# Antibody side-chain changes at a terminase interface

The target was a terminase from Comamonadaceae, possibly just one domain of it. The site was a helical face and its neighbouring loops, offering both charged and hydrophobic side chains to an antibody Fv.

Target sequence: MRKRPTKPKPPTGLSSEARALWVATNDEYSFETAADFALLRQLCETLDRLREIQVAIKTGGLMVAGSQGQMRVNPLLQAEEAARRTILAHVRALRLTSTLEI

Starting Fv: VH: EVQLVESGGGLVQPGGSLRLSCAASGFTISDYGIHWVRQAPGKGLEWVASIKLRKGATYYADSVKGRFTISADTSKNTAYLQMNSLRAEDTAVYYCARGGSFLTPLAYAYWGQGTLVTVSS VL: DIQMTQSPSSLSASVGDRVTITCRASQSVDVILAWYQQKPGKAPKLLIYSDSSLASGVPSRFSGSRSGTDFTLTISSLQPEDFATYYCQQLYDAPYTFGQGTKVEIK

Computed backbone of the complex, before any changes:
Amino acid sequence: MRKRPTKPKPPTGLSSEARALWVATNDEYSFETAADFALLRQLCETLDRLREIQVAIKTGGLMVAGSQGQMRVNPLLQAEEAARRTILAHVRALRLTSTLEI
Amino acid sequence: EVQLVESGGGLVQPGGSLRLSCAASGFTISDYGIHWVRQAPGKGLEWVASIKLRKGATYYADSVKGRFTISADTSKNTAYLQMNSLRAEDTAVYYCARGGSFLTPLAYAYWGQGTLVTVSS
Amino acid sequence: DIQMTQSPSSLSASVGDRVTITCRASQSVDVILAWYQQKPGKAPKLLIYSDSSLASGVPSRFSGSRSGTDFTLTISSLQPEDFATYYCQQLYDAPYTFGQGTKVEIK
Repeated sequence: MRKRPTKPKPPTGLSSEARALWVATNDEYSFETAADFALLRQLCETLDRLREIQVAIKTGGLMVAGSQGQMRVNPLLQAEEAARRTILAHVRALRLTSTLEI
Repeated sequence: EVQLVESGGGLVQPGGSLRLSCAASGFTISDYGIHWVRQAPGKGLEWVASIKLRKGATYYADSVKGRFTISADTSKNTAYLQMNSLRAEDTAVYYCARGGSFLTPLAYAYWGQGTLVTVSS
Repeated sequence: DIQMTQSPSSLSASVGDRVTITCRASQSVDVILAWYQQKPGKAPKLLIYSDSSLASGVPSRFSGSRSGTDFTLTISSLQPEDFATYYCQQLYDAPYTFGQGTKVEIK
């Protein structure tokens, strides 16, 4: 009788959203290499980072006080864009084909 | 707009057969799982069958295994549930639902309005 | 197979009450649990997915939480439109089982 394969467990420390991404991705795709799982882990961790950045931007606003009291664009906006680019790069490297809402 | 429309329900005698259809619009069924859930009159929800087209996998509840077959025709964007050897306990409203893909909720966010199957002697 | 044990099977409550419904999974489903609301003659409506995430258009009085294999749906202040039957479902592994339901009735 054929044994059911064990589902890869999500890494510790991920949010519920990132854990769900890990489970859903492994449910839809078959990954074989340690490199694939490392990329998926990084994708999940970057999603959590993106959500933390987005909360901080919502709380602090698009313009913030600079070191000399002047108003400037929140530097977290650049970090947000970098996180989005990283997520998209990993989606492409893992050959995931669904629409991504980030 | 995402829509699912069930059809093919009706009255059938025990031992009979029906084929239910789940016509999908607003998305491509090959990108998502399609699931059948039934609800007997006055009872709770019971998962029946699932098809996951990306992996080519089908899954069935033990209560219907060997009697029901889930399938899909991607050219018509339609899933089917072939129900054979029907029993009185198969009497229910049958819903189809769209499951998640890797970046959508792992949940049934979209449901049809259901089609009634009555199995009575 | 993963069994979902939902409690209570019914409850009576008044508008404004805090309502708590629980589901226990017989084994780990990680965070992959959804909550649905169903009114008579209607298809179920998704409320919560991935144990605690609010579905689009669902009021913020609904919330979900998890402790291990124990999952909770909370309605912080019950409204007249919330009288319905509620179901949990695990979507971690087939068979994708539902809890037996909780009917929330007006007192």

All structures and binding effects here came from computation, not experiment. Antibody residues carry HC (heavy chain) or LC (light chain), and residues without a prefix belong to the target. Numbering is sequential along each chain, not Kabat. The parent sequence means the best design at that point.

## Trial 1: HC Lys52→Tyr, HC Leu103→Val, LC Leu33→Val

With HC Lys52→Tyr, HC Leu103→Val and LC Leu33→Val, the binder was predicted to greatly underperform the parent sequence. HC Lys52 in CDR-H2 had formed a salt bridge with Asp27, and HC Leu103 in CDR-H3 had rested against Leu100, while LC Leu33 had no stable contact. The variant could not be placed reliably, leaving the cause unclear.

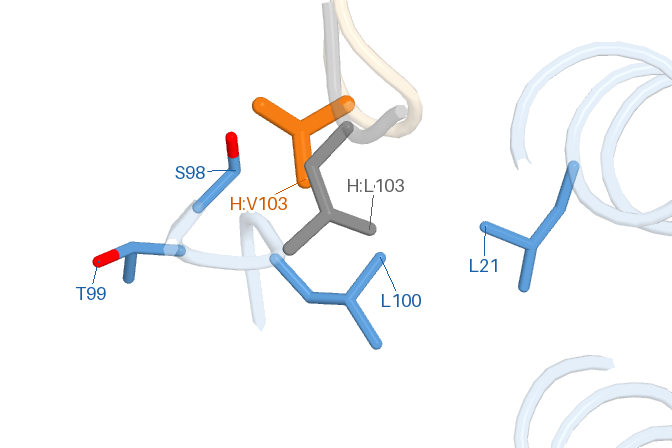
HC Leu103→Val near Leu21, Ser98, Thr99 and Leu100, with the old side chain gray, the new one orange and target residues blue. The close-ups each come from a single predicted structure, whose polar contacts are dashed; a bond that most other predictions lack is treated as absent in the text.

## Trial 2: HC Ser101→Gly, HC Leu106→Lys, LC Asp93→Tyr

For HC Ser101→Gly, HC Leu106→Lys and LC Asp93→Tyr, predicted affinity fell. HC Lys106 bridged to Asp27 and Glu28 but gave up the leucine's hydrophobic contact with Val23. HC Gly101 lost the hydrogen bond to Ser98, and LC Tyr93 in CDR-L3 traded a salt bridge with Arg4 for packing against Arg4 and Lys7. The new charge pairs apparently did not cover the losses.

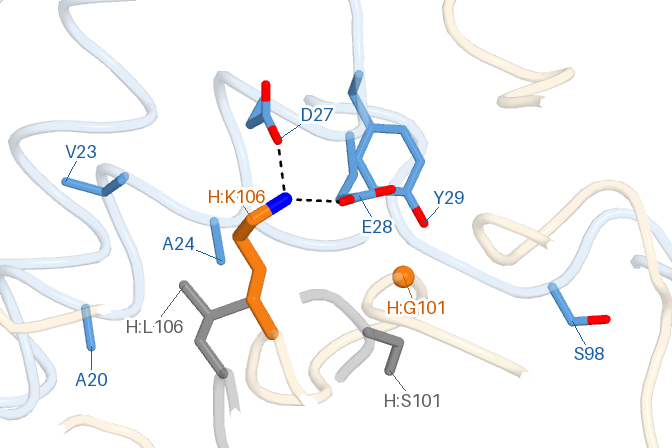
HC Leu106→Lys and HC Ser101→Gly near Val23, Asp27, Glu28 and Ser98.

## Trial 3: HC Ser101→Asn, LC Asp30→Asn, LC Asp51→Gly

Set against the parent sequence, HC Ser101→Asn, LC Asp30→Asn and LC Asp51→Gly gave inferior modelled binding. In CDR-L1, neutral LC Asn30 made a hydrogen bond to Arg19 in place of a salt bridge, and LC Arg66 now lay near that arginine, possibly repelling it. HC Asn101 lost the Ser98 bond, and LC Gly51 lost a faint contact with Ser16.

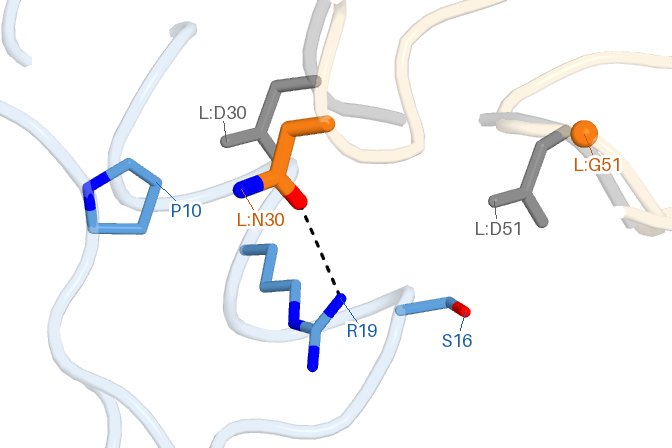
LC Asp30→Asn and LC Asp51→Gly near Pro10, Ser16 and Arg19.

## Trial 4: HC Lys52→Gly, LC Asp30→Trp, LC Ser50→Tyr

Following HC Lys52→Gly, LC Asp30→Trp and LC Ser50→Tyr, computed affinity decreased sharply. No dependable binding mode emerged. The changes removed the charged partners of Asp27 and Arg19 and added a ring where LC Ser50 had grazed Ser16 and Ala20, so either lost attraction or crowding could have contributed.

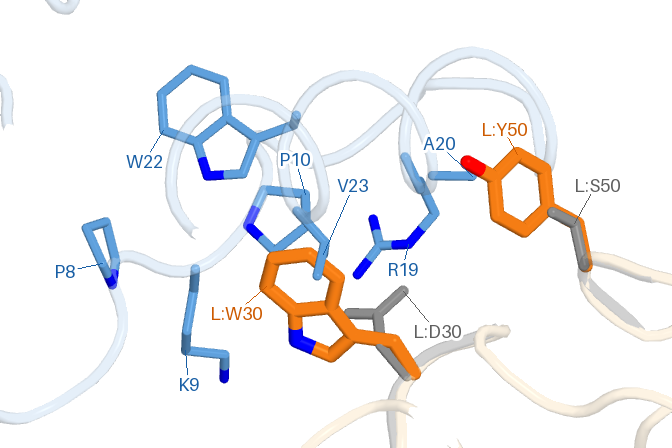
LC Asp30→Trp and LC Ser50→Tyr, laid onto the earlier design's pose near Pro10, Arg19 and Ala20.

## Trial 5: HC Ser101→Asp, HC Leu103→Val

HC Ser101→Asp with HC Leu103→Val improved predicted affinity, and both were carried forward. HC Asp101 made no lasting contact, and HC Val103 left Leu100 to brush Thr99 and Glu101. The gains came nearby, as HC Phe102 reached Leu100 and HC Lys52 and HC Leu106 settled against Asp27. The pair may have helped CDR-H3 seat its other side chains.

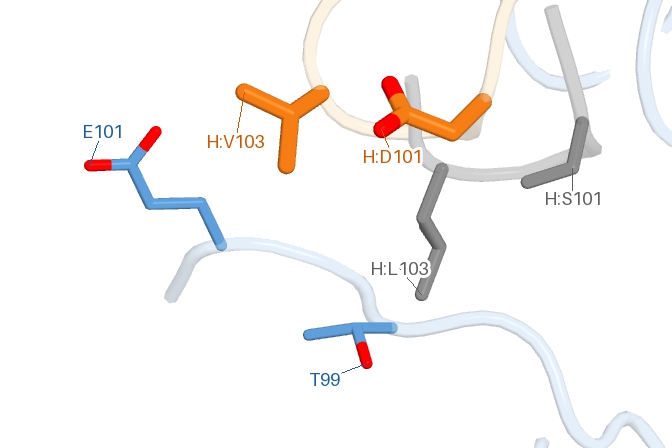
HC Leu103→Val and HC Ser101→Asp near Thr99 and Glu101, with the old binder laid onto the new pose.

## Trial 6: HC Pro105→Arg, HC Ala109→Lys

With HC Pro105→Arg and HC Ala109→Lys, the binder was expected to underperform the new parent sequence. The proline had skimmed Ala20 and Ala24, whereas HC Arg105 paired with Glu28; HC Lys109 only just reached Glu101. The Fv shifted, HC Arg54 lost its own Glu28 salt bridge, and HC Phe102 left Ala24 and Thr25. The new bridge thus looked more like an exchange than a gain.

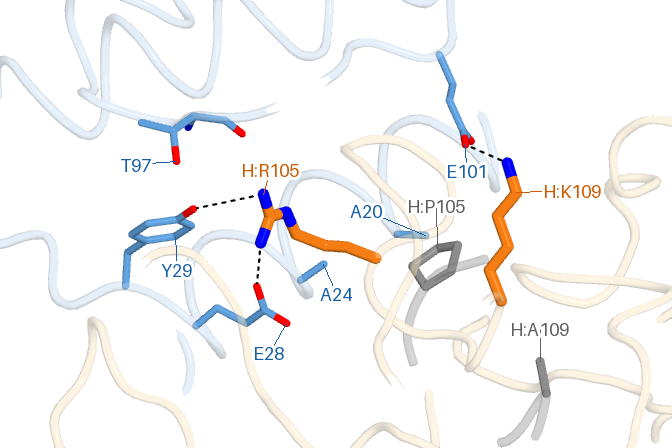
HC Pro105→Arg and HC Ala109→Lys near Ala24, Glu28 and Glu101.

## Trial 7: HC Lys52→Tyr, HC Pro105→Arg

For HC Lys52→Tyr with HC Pro105→Arg, predicted affinity fell steeply. HC Tyr52 lay against Asp27 and Glu28 but could not keep the lysine's salt bridge. HC Arg105 again took Glu28 from HC Arg54 and also hydrogen-bonded to Ser98. In the shifted pose, HC Lys55 let go of Asp27.

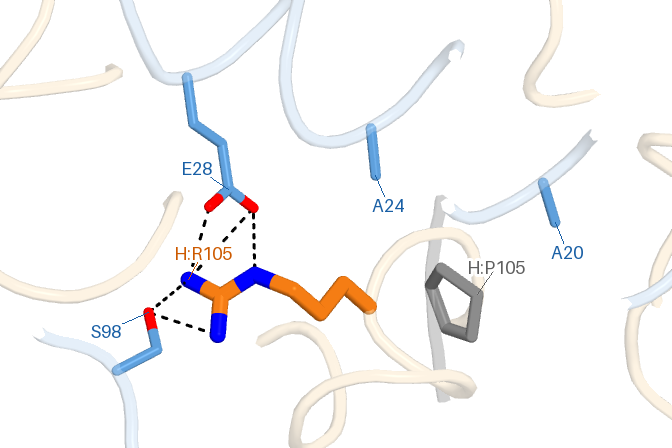
HC Pro105→Arg near Ala20, Ala24, Glu28 and Ser98.

## Trial 8: HC Lys52→Tyr, LC Asp30→Glu, LC Tyr92→Asn

The HC Lys52→Tyr, LC Asp30→Glu and LC Tyr92→Asn variant showed far inferior modelled binding. LC Glu30 kept the charge, yet the longer side chain did not keep the Arg19 salt bridge. LC Asn92 retained a backbone hydrogen bond to Lys7 but lost the ring's contacts with Lys7 and Val23. The pose moved, and the CDR-H2 bridges to Asp27 and Glu28 went too.

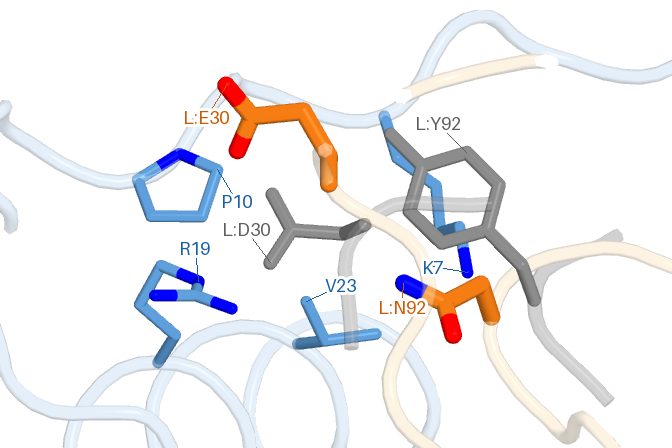
LC Tyr92→Asn and LC Asp30→Glu near Lys7, Pro10, Arg19 and Val23.

## Trial 9: LC Val31→Tyr, LC Ile32→Val

After LC Val31→Tyr and LC Ile32→Val, computed affinity decreased greatly. LC Val31 had sat against Ser16, Arg19 and Ala20, and LC Ile32 against Ala20 and Val23. The variant's placement was uncertain, but enlarging one side chain and trimming the other may have spoiled a close fit to the helix.

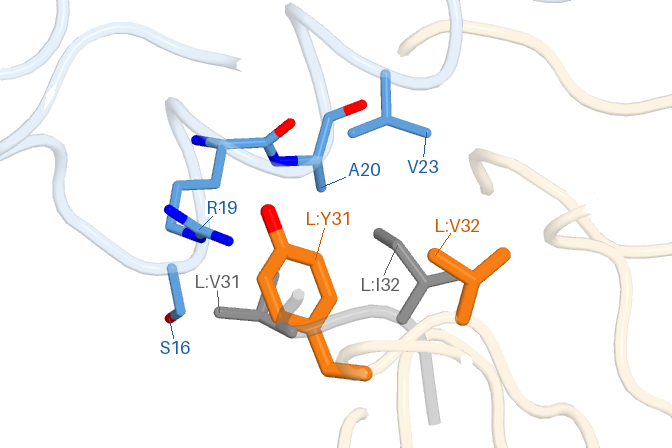
LC Val31→Tyr and LC Ile32→Val near Ser16, Arg19, Ala20 and Val23.

## Trial 10: HC Arg54→Gln, LC Ser50→Tyr, LC Asp51→Thr

HC Arg54→Gln, LC Ser50→Tyr and LC Asp51→Thr markedly weakened predicted affinity. HC Gln54 still touched Glu28 but lost the salt bridge, the Tyr29 contact and the Thr97 hydrogen bond. LC Thr51 lost touch with Ser16. LC Tyr50 gained packing against Glu17 and Ala20, apparently too little to compensate.

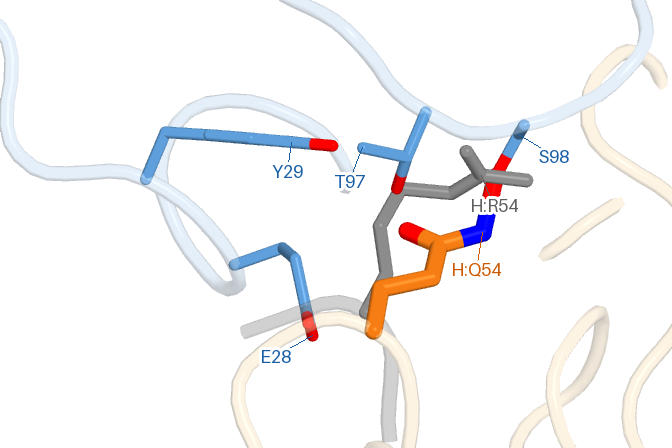
HC Arg54→Gln near Glu28, Tyr29 and Thr97, with the old binder laid onto the new pose.

## Trial 11: LC Asp30→Thr, LC Asp93→Lys

With LC Asp30→Thr and LC Asp93→Lys, the binder was predicted to fall far short of the parent sequence. The aspartates had faced Arg19 and Lys7, respectively. No trustworthy pose resulted, but removing both acids and adding a lysine plausibly suited this basic patch poorly.

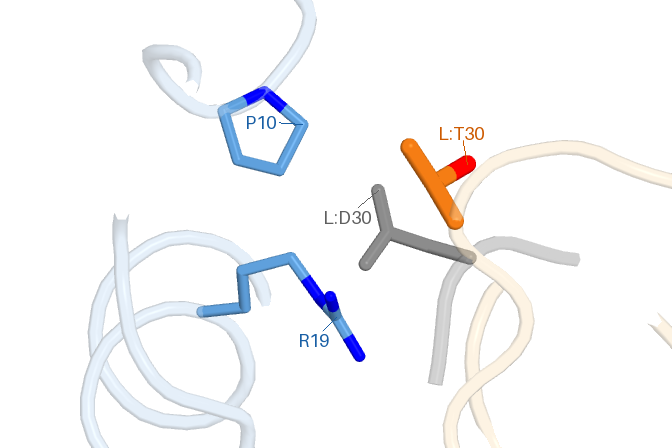
LC Asp30→Thr near Pro10 and Arg19.

## Trial 12: HC Phe102→Ala, LC Ala94→Trp

For HC Phe102→Ala with LC Ala94→Trp, expected affinity fell. The phenylalanine had covered Leu21, Ala24, Thr25, Leu96, Ser98 and Leu100, while alanine reached only Leu100. LC Trp94 added packing and a backbone hydrogen bond at Arg4, which probably could not replace that hydrophobic burial.

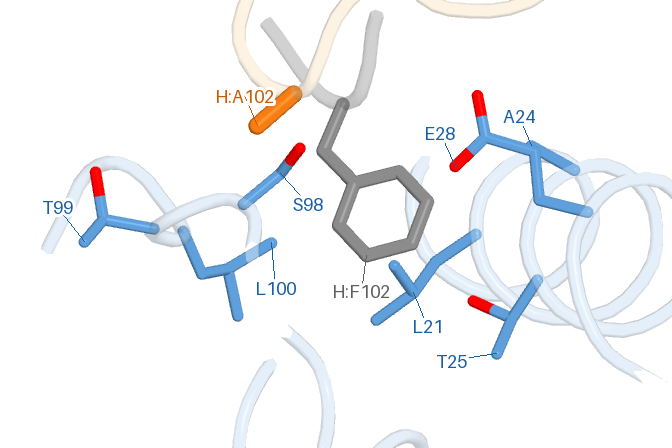
HC Phe102→Ala near Leu21, Ala24, Thr25 and Leu100.

## Trial 13: HC Lys52→Tyr, HC Pro105→Arg, LC Tyr92→Asn

The HC Lys52→Tyr, HC Pro105→Arg and LC Tyr92→Asn variant showed superior modelled binding and became the parent sequence. In a shifted pose, HC Arg105 lay against Ala24, took over the Glu28 salt bridge and hydrogen-bonded to Tyr29 and the Thr97 backbone. HC Tyr52 covered Asp27 and Glu28, and HC Asp31 gained a hydrogen bond to Thr97.

Only LC Tyr92→Asn separated this variant from trial 7, so it made the difference in this background, though it had not sufficed in trial 8. Its own contact, the retained backbone bond to Lys7, did not explain why. Removing the ring may have let the heavy chain settle better.

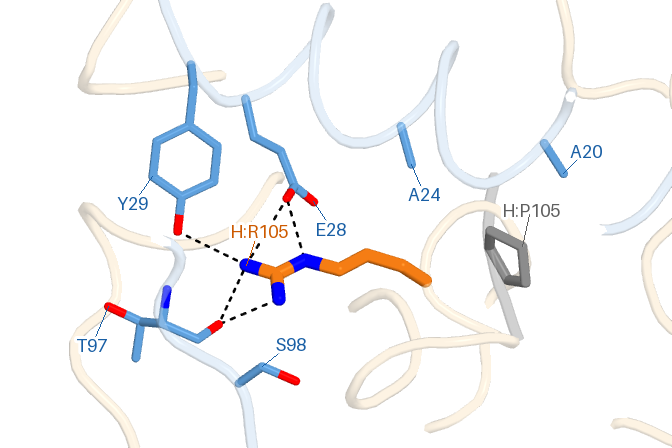
HC Pro105→Arg near Ala24, Glu28, Tyr29 and Thr97.

## Trial 14: HC Ala109→Lys, LC Asp93→Pro

Following HC Ala109→Lys and LC Asp93→Pro, computed affinity increased, and both were kept. HC Lys109 formed a salt bridge with Glu101, which it had not managed in trial 6. LC Pro93 gave up a bridge to Lys7, but LC Asn92 now met Val23, and the backbones of LC Asp30 and LC Val31 hydrogen-bonded to Arg19. Either the new charge pair or a stiffer CDR-L3 could have helped.

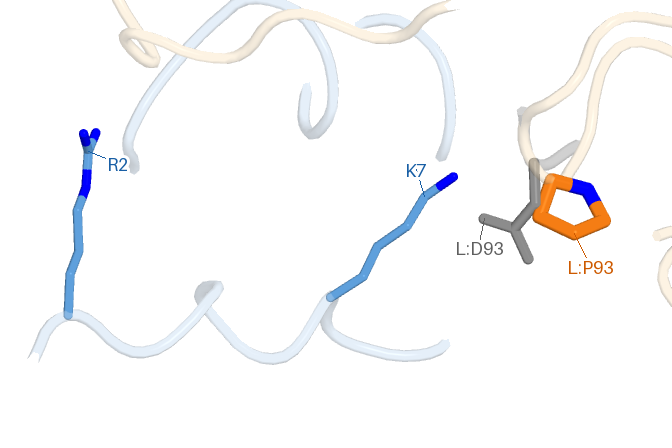
LC Asp93→Pro near Arg2 and Lys7.

## Trial 15: HC Phe102→Ile, HC Leu106→Tyr

HC Phe102→Ile with HC Leu106→Tyr greatly weakened predicted affinity. By now HC Phe102 sat among Leu21, Leu43, Ile87, Val91, Leu100, Glu101 and Ile102. The smaller isoleucine kept only Leu21, Val91 and Leu100, suggesting an underfilled pocket. HC Tyr106 gained a hydrogen bond to Asp27 but left Ala20.

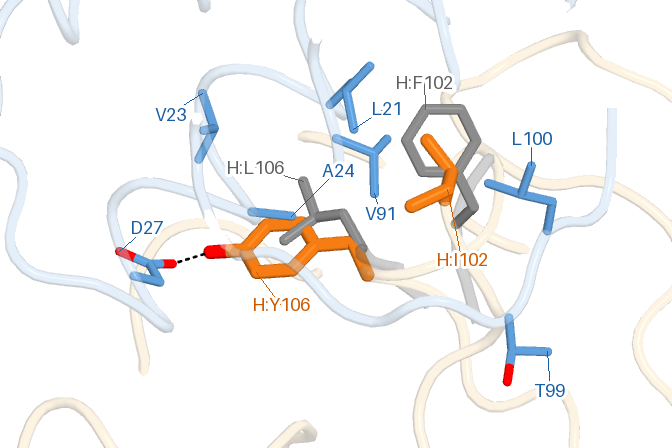
HC Phe102→Ile and HC Leu106→Tyr near Leu21, Val23, Asp27, Val91 and Leu100.

## Trial 16: HC Asp101→Thr, LC Asp51→Ser

With HC Asp101→Thr and LC Asp51→Ser, the binder was predicted to perform far below the parent sequence. HC Thr101 removed a like-charge approach to Glu101 but lost the backbone hydrogen bond to it. LC Ser51 lost the aspartate's hydrogen bond and packing with Ser16. Those losses, along with looser contact at Ala20 and Ala24, seemingly outweighed a restored salt bridge between LC Asp30 and Arg19.

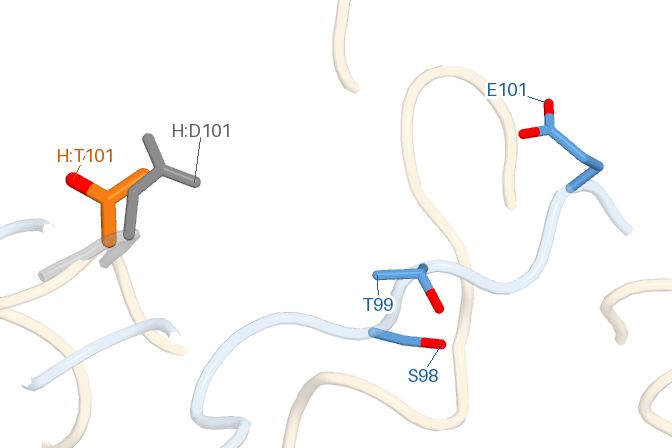
HC Asp101→Thr near Ser98, Thr99 and Glu101.

## The resulting design

The best design came from trial 14 and was predicted to bind far better than the start, with a confidently modelled interface. It carried HC Lys52→Tyr, HC Ser101→Asp, HC Leu103→Val, HC Pro105→Arg, HC Ala109→Lys, LC Tyr92→Asn and LC Asp93→Pro.

Final Fv: VH: EVQLVESGGGLVQPGGSLRLSCAASGFTISDYGIHWVRQAPGKGLEWVASIYLRKGATYYADSVKGRFTISADTSKNTAYLQMNSLRAEDTAVYYCARGGDFVTRLAYKYWGQGTLVTVSS VL: DIQMTQSPSSLSASVGDRVTITCRASQSVDVILAWYQQKPGKAPKLLIYSDSSLASGVPSRFSGSRSGTDFTLTISSLQPEDFATYYCQQLNPAPYTFGQGTKVEIK

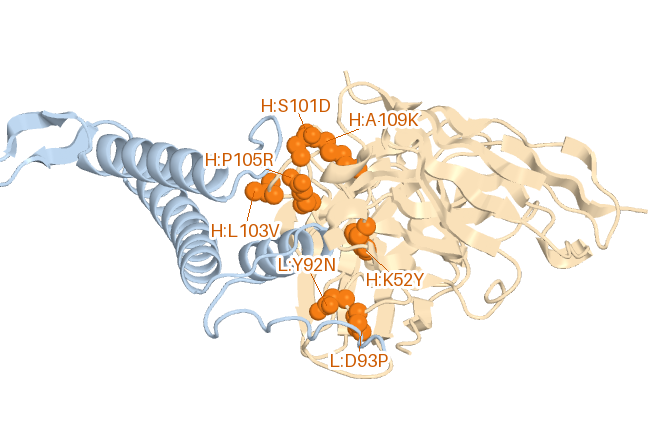
The whole final complex, with the target pale blue, the binder pale orange and side chains differing from the start as orange spheres.

## What this target wants

The predictions favored a CDR-H3 that combined hydrophobic fit with charge pairing. That meant phenylalanine at HC 102 in the pocket around Leu21, Ile87 and Val91, valine at HC 103 against Glu17 and Leu47, and leucine at HC 106 over Ala20, Val23 and Ala24. Around these, arginine at HC 105 paired with Glu28, and lysine at HC 109 with Glu101, which also hydrogen-bonded to the loop's backbone. The arginine and the tyrosine at HC 52 paid off only alongside the smaller asparagine at LC 92.

On the light chain, the predictions favored aspartate at LC 30 near Arg19, aspartate at LC 51 beside Ser16, and compact aliphatic side chains at LC 31 and LC 32. They disfavored variants that shrank HC Phe102, replaced HC Leu106 with lysine or tyrosine, put tyrosine at LC 50, or made the light chain more positive opposite Lys7 and Arg19. Because changes came in groups, these preferences were inferences about combinations, and a new salt bridge did not guarantee better predicted binding.